Designing a nanobody against an MdoG C-terminal domain protein

The target is a bacterial glucan biosynthesis periplasmic MdoG C-terminal domain-containing protein.

Target sequence: MPDQNPELGTVQATRTGIGGVVGQPRTYFSWRFAVDFSGGTLSMMDRHAGVEAVVSASRGEVELVSARPLHSINGFRAMFDLVPDDSTDPIDIRLYLRLGTQALTETWLYQYHPPAPEARPL

Starting nanobody, numbered sequentially along its chain: QVQLQESGGGLVQAGGSLRLSCKASGIIFSIYDMTWYRQAPGKERELVALITSEGLPSTVDSVKGRFTISRDNVQNTVYLEMNNLKPEDTAVYYCNANRWELRIAYWGQGTQVTVSS

The predicted pose of the binder on its target:
């Protein structure tokens, strides 16, 4: 069935907080995003599906990218940390889930307003 | 020379509709993500809608269900169809062409949309 346009999953929730690895000292500031997707073809997938998060930001560095099944919503949780640059200007971010070359979700769009560098917790 | 030229703005009554266009030249249009931003007086520029190079559209929550983004890779044009316009949609709307991983972004000069109550 070429040119099939399967129903895309949609954003259920966005949560943010301080970034880093639990149990490790933080040596720089980062901000963590967790984005829950459900619906569409996601409802037919399992933890072994090879689903990946595609994350892009207008500035700064994206790290610790993952996409994991979240069985409570029959969907996936995408996660990443953003290390902002030294600017306080907004950073625009997009995120979606895919399997191979097939997009599985709508694109999550977010405008992050980083704190001034001197106000960032470590 | 890269150029992005927006058009289709104007004055409209609340509840009305407008269709913005942005024609691109000087780039390989089909490989760019295309984005509409807007900036109201005294506010920072905000994302409105994005369509990926593969044609996957998305809109921010404040305009979901009212705005539709689309692209025509033959005409090198991105569109923003705006329905059920509200006074809070009043802004200058900017077209953006983006290659995120390369940190390449081009901007148009903007088109004014004014929604009167």

All structures and binding changes here are computational predictions, with no measurement to confirm them.

Carrying Leu50Tyr, Leu56Arg and Ser58Gly in CDR2, the binder is predicted to bind worse than the starting design. Tyr50 keeps leucine's contact with target Leu109, reaches target Arg94 and hydrogen-bonds to Thr107. Arg56 trades target Ala103 for a hydrogen bond to Tyr96, while Gly58 gives up serine's contacts with target Thr107 and Leu109. No single substitution can be blamed, and the starting sequence remains the working design.

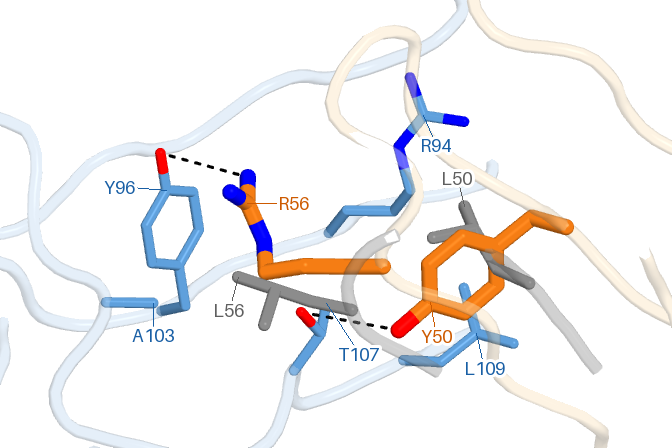
Leu50Tyr and Leu56Arg, with old side chains in gray, new ones in orange, and target Arg94, Tyr96, Ala103, Thr107 and Leu109 in blue. In every panel, a dashed line is a polar contact in that particular model; a bond that most other predictions lack is treated as absent in the text.

Computationally, the binder with Leu50Tyr, Thr52Ser and Leu56Phe compares favorably with the working design. The broader Tyr50 lies across target Arg94, Thr107 and Leu109, while neither Ser52 nor Phe56 makes a lasting contact. Elsewhere, binder Asn98 gains a hydrogen bond to target Arg94. Better coverage of these strand residues may explain the gain, though no substitution is isolated. All three carry forward.

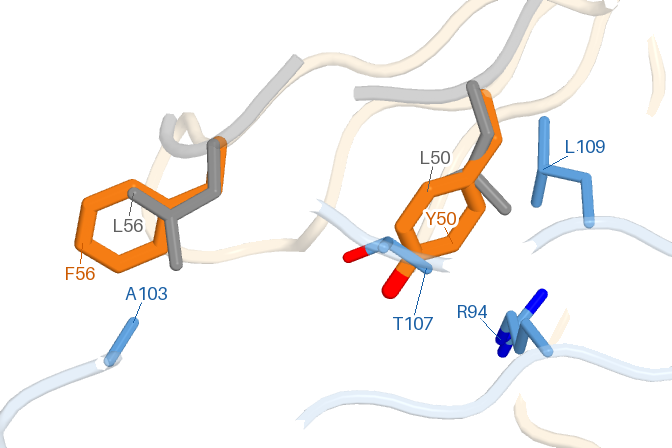
Leu50Tyr and Leu56Phe with target Arg94, Ala103, Thr107 and Leu109.

One would expect the Glu54Asp and Phe56Ser variant to bind more tightly than the working design. Neither old CDR2 residue holds the target steadily. Now Asp54 forms a salt bridge with target Arg98 and a hydrogen bond to Tyr96, and Ser56 hydrogen-bonds to target Thr107 and the Thr105 backbone. The binder shifts, pairing its Pro57 backbone with that of target Thr107 and bringing its Ser52 against target Tyr96, while framework Tyr37 leaves target Asp92. Shorter polar side chains seem to let the loop settle closer. Both substitutions are kept.

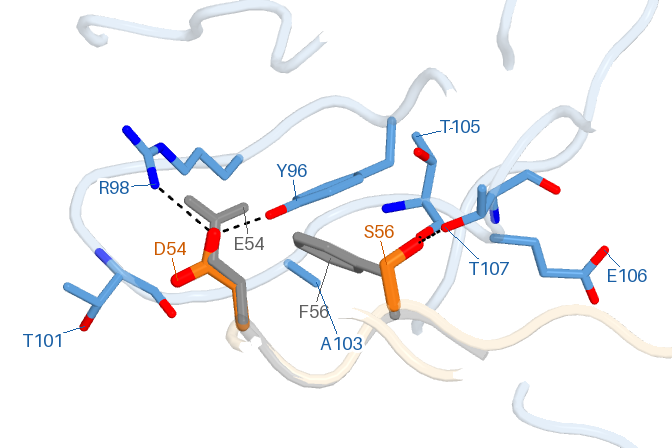
Phe56Ser and Glu54Asp near target Tyr96, Arg98, Thr105 and Thr107, with the old binder laid onto the new pose.

With Thr35Ile, Ser52Gly and Asn98Gln, one in each CDR, the binder likely ranks far below the working design. None of the new residues engages the target, so Ser52's packing on target Tyr96 and Asn98's hydrogen bond to target Arg94 disappear. The binder moves, and its Asp54 also lets go of Tyr96.

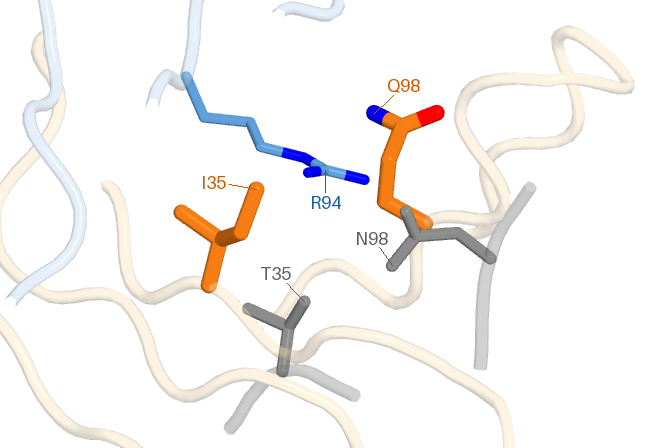
Asn98Gln and Thr35Ile with target Arg94.

The Ser52Thr variant, set against the working design, is a much weaker binder in the prediction. Threonine still rests on target Tyr96, and binder Tyr50 even gains a hydrogen bond to target Arg94. The contacts do not explain the drop, although the extra methyl group may fit this loop poorly.

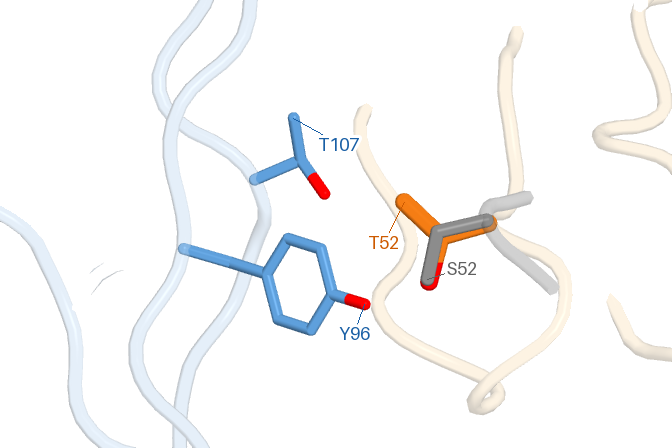
Ser52Thr with target Tyr96 and Thr107.

Ser53Tyr has a strongly unfavorable computed effect on binding. This CDR2 serine has no stable target contact to lose, yet the variant cannot be placed reliably on the target. A bulky ring may disturb its neighbors in the loop, Ser52 and Asp54.

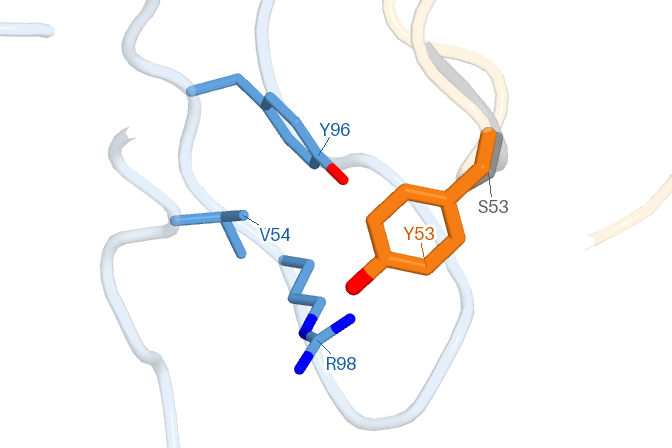
Ser53Tyr laid onto the earlier design's pose, near target Val54, Tyr96 and Arg98.

Carrying Asp54Thr, the binder is predicted to bind far worse than the working design. No dependable complex emerges. Neutral threonine cannot replace aspartate's salt bridge to target Arg98, which suggests that a well-placed negative charge matters here.

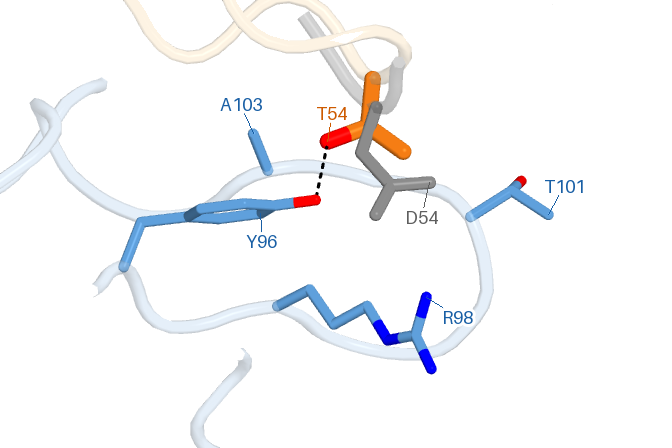
Asp54Thr with target Tyr96, Arg98, Thr101 and Ala103.

Computationally, the variant with Pro57Thr, Asn98Trp and Glu101Phe compares very unfavorably with the working design. It removes the proline lying against target Leu8 and the asparagine bonded to target Arg94, and adds large aromatics to CDR3. Its placement is uncertain, as is each substitution's share of the loss.

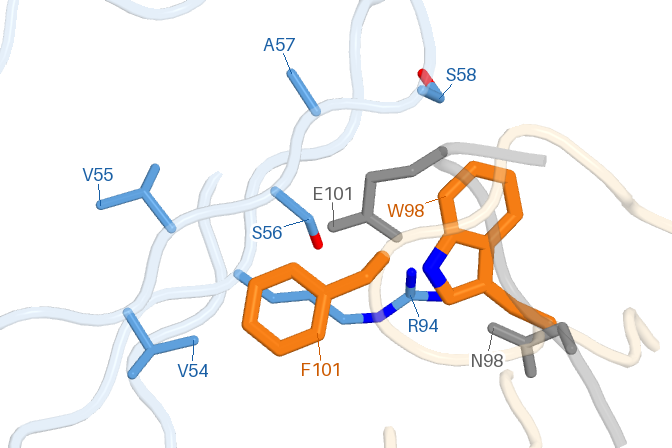
Asn98Trp and Glu101Phe with target Val55, Ser56 and Arg94.

One would expect the Ser56Asp and Pro57Arg variant to bind far more weakly than the working design. The original pair fastens CDR2 to the target backbone around Thr105 and Thr107. Larger, charged side chains probably suit that close approach badly, but there is no trustworthy structure to show it.

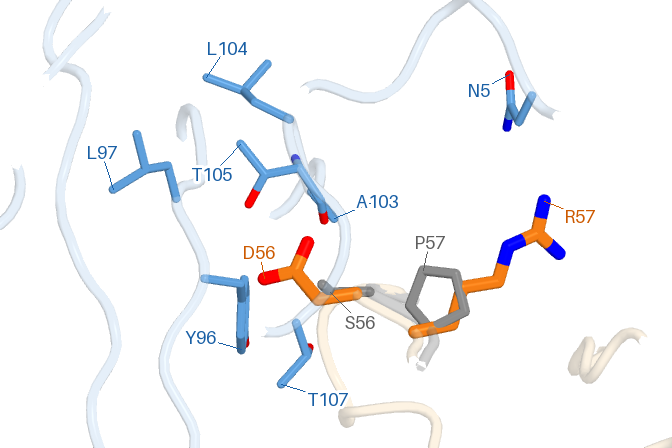
Ser56Asp and Pro57Arg laid onto the earlier design's pose, near target Tyr96, Thr105 and Thr107.

With Pro57Asp alone, the binder likely ranks far below the working design. Aspartate keeps the backbone pairing with target Thr107 but loses proline's contact with target Leu8, and binder Ser56 loses its own backbone hydrogen bond to Thr107. Proline's rigid ring may both supply nonpolar surface and hold its neighbor in position.

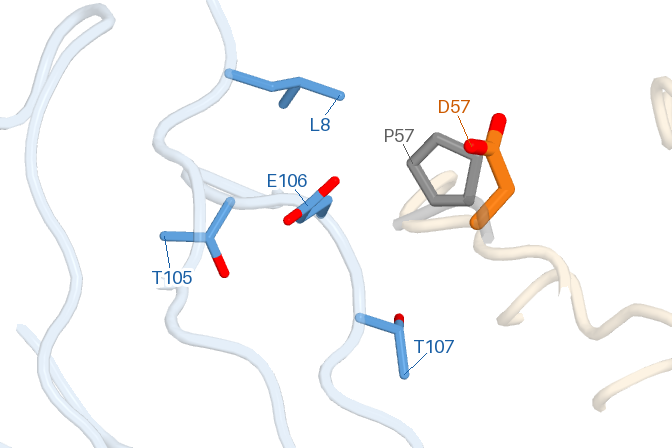
Pro57Asp with target Leu8, Thr105, Glu106 and Thr107.

The Ser52Ala variant is modelled as a much weaker binder than the working design. Removing just the hydroxyl costs the contact with target Tyr96. The binder also shifts, separating its Asp54 from target Tyr96 and Arg98. Since threonine fares badly too, the position appears to need both serine's hydroxyl and its small, unbranched shape.

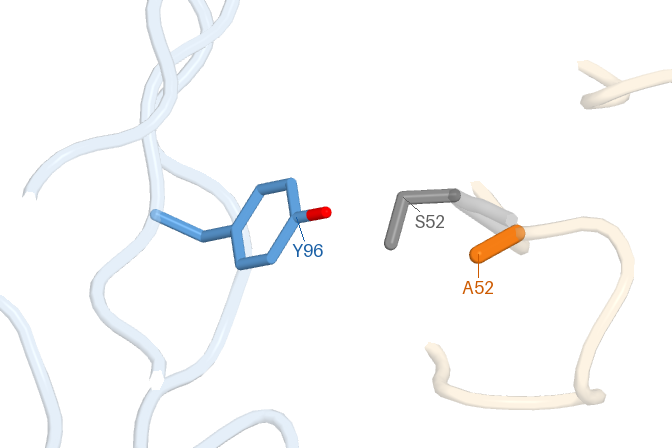
Ser52Ala with target Tyr96.

Asp54Lys and Ser56Val together have a strongly unfavorable predicted effect. Lysine puts a positive charge where aspartate pairs with target Arg98, and valine lacks the hydroxyl that serine offers target Thr105 and Thr107. Either could explain why no convincing complex forms.

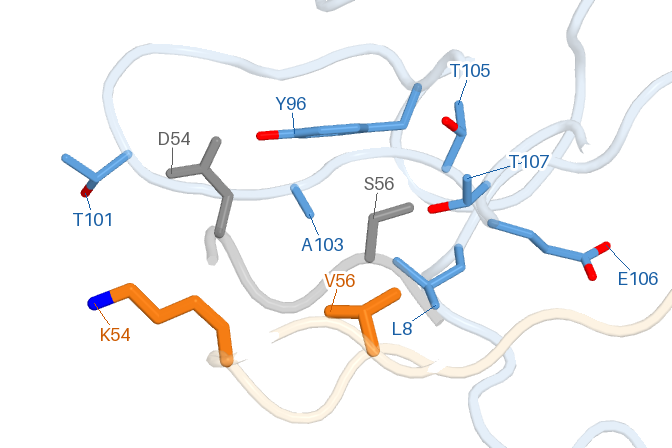
Ser56Val and Asp54Lys with target Tyr96, Thr101, Thr105 and Thr107.

Carrying Gly55Asn and Trp100Gln, the binder is expected to bind far worse than the working design. Gly55 only grazes target Ala103, but Trp100 in CDR3 covers target Ser56, Ala57, Ser58, Asp92 and Arg94. Glutamine is unlikely to match that broad ring, and losing glycine may also strain CDR2. The variant's contacts remain unresolved.

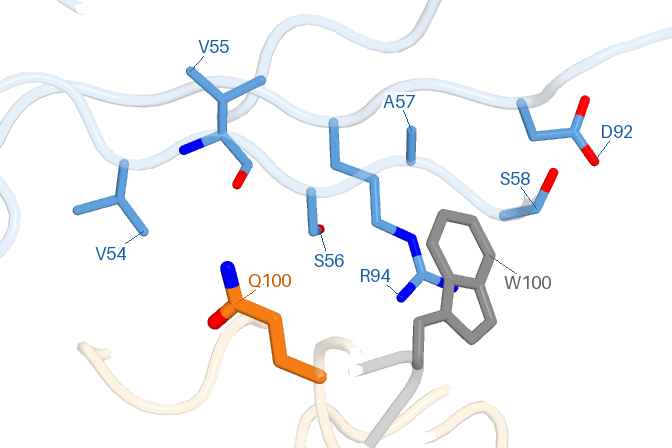
Trp100Gln laid onto the earlier design's pose, near target Ser56, Ala57, Ser58, Asp92 and Arg94.

Computationally, Glu101Tyr compares very unfavorably with the working design. This CDR3 glutamate merely brushes target Val55 and Ser56, yet with tyrosine the binder finds no reliable position. The old contacts offer no clear reason.

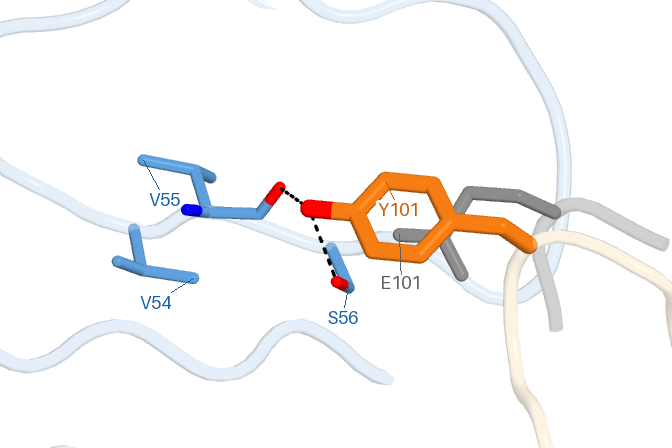
Glu101Tyr with target Val54, Val55 and Ser56.

One would expect the Asp33Thr and Ser56Asn variant to bind much more weakly than the working design. Threonine removes the charge behind CDR1's salt bridge to target Arg94, and asparagine may be too long to reproduce serine's hydrogen bonds around target Thr107. The modelled complex is too uncertain to check either idea.

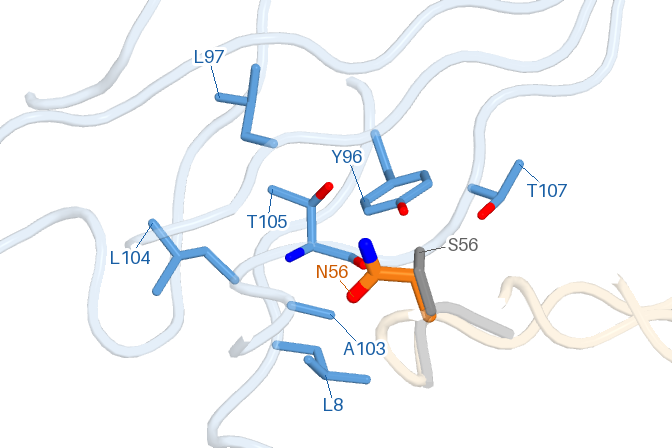
Ser56Asn laid onto the earlier design's pose, near target Tyr96, Thr105 and Thr107.

With Ser58Gly, the binder likely ranks above the working design. Serine hydrogen-bonds to the target Thr107 backbone and packs against Thr107 and Leu109, whereas glycine only skims them, so the contacts do not explain the gain. Glycine's backbone freedom might help this version of CDR2 settle. The same substitution appears in the first variant, which fares worse with different neighbors. Here it is kept.

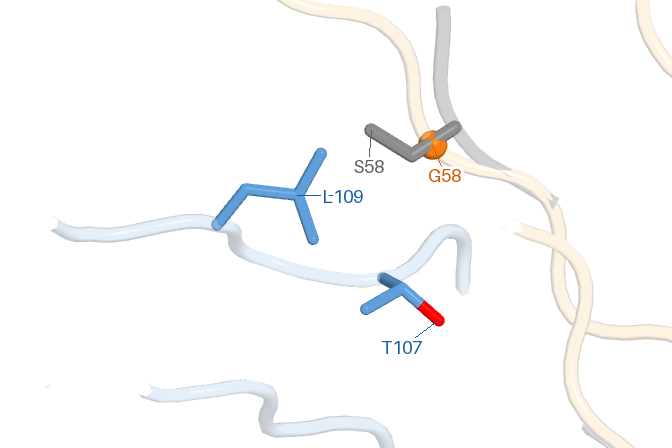
Ser58Gly with target Thr107 and Leu109.

The Tyr50His, Ser52Trp and Trp100Thr variant, set against this new working design, is predicted to be a far weaker binder. His50 hydrogen-bonds to target Arg94 but leaves Thr107, and Trp52 spreads widely around target Tyr96. Thr100 replaces tryptophan's broad packing with a hydrogen bond to target Ser56. Binder Asp33 and Asp54 both lose their salt bridges, and the new contacts apparently cannot compensate.

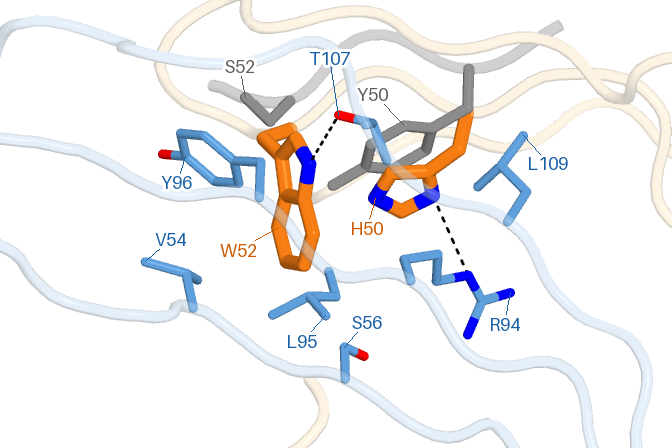
Ser52Trp and Tyr50His with target Arg94, Tyr96, Thr107 and Leu109.

The best design overall carries Leu50Tyr, Thr52Ser, Glu54Asp, Leu56Ser and Ser58Gly, all in CDR2. It is predicted to bind far better than the starting nanobody, with a confidently modelled interface.

Final sequence: QVQLQESGGGLVQAGGSLRLSCKASGIIFSIYDMTWYRQAPGKERELVAYISSDGSPGTVDSVKGRFTISRDNVQNTVYLEMNNLKPEDTAVYYCNANRWELRIAYWGQGTQVTVSS

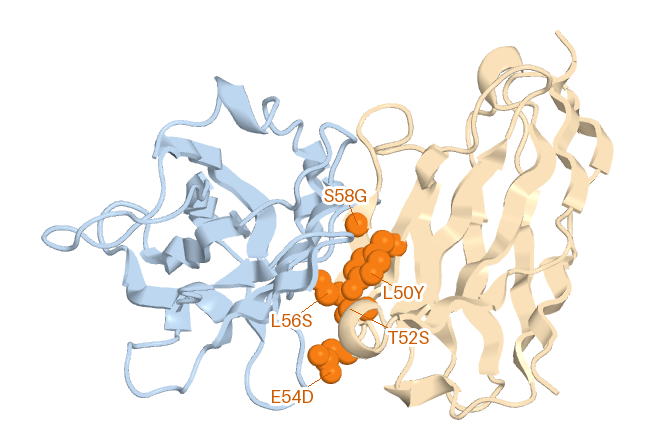
The whole final complex, with the target in pale blue, the binder in pale orange and side chains that differ from the start as orange spheres.

For this target, the predictions favor a CDR2 that fits closely around target Tyr96 and Thr107. That means serine at binder positions 52 and 56, proline at 57 against target Leu8 and, in that setting, glycine at 58. They also favor aspartates at binder positions 33 and 54, facing target Arg94 and Arg98 respectively. Binder Asn98 adds a hydrogen bond to Arg94, and the aromatic Tyr50 and Trp100 pack around it, although positions 33, 50, 98 and 100 are never varied alone.

The predictions argue against removing either salt-bridging charge, enlarging the CDR2 serines, stripping the hydroxyl from binder Ser52 or replacing Pro57. They also disfavor tyrosine at binder positions 53 and 101, a reminder that a residue with little target contact is not necessarily free to change.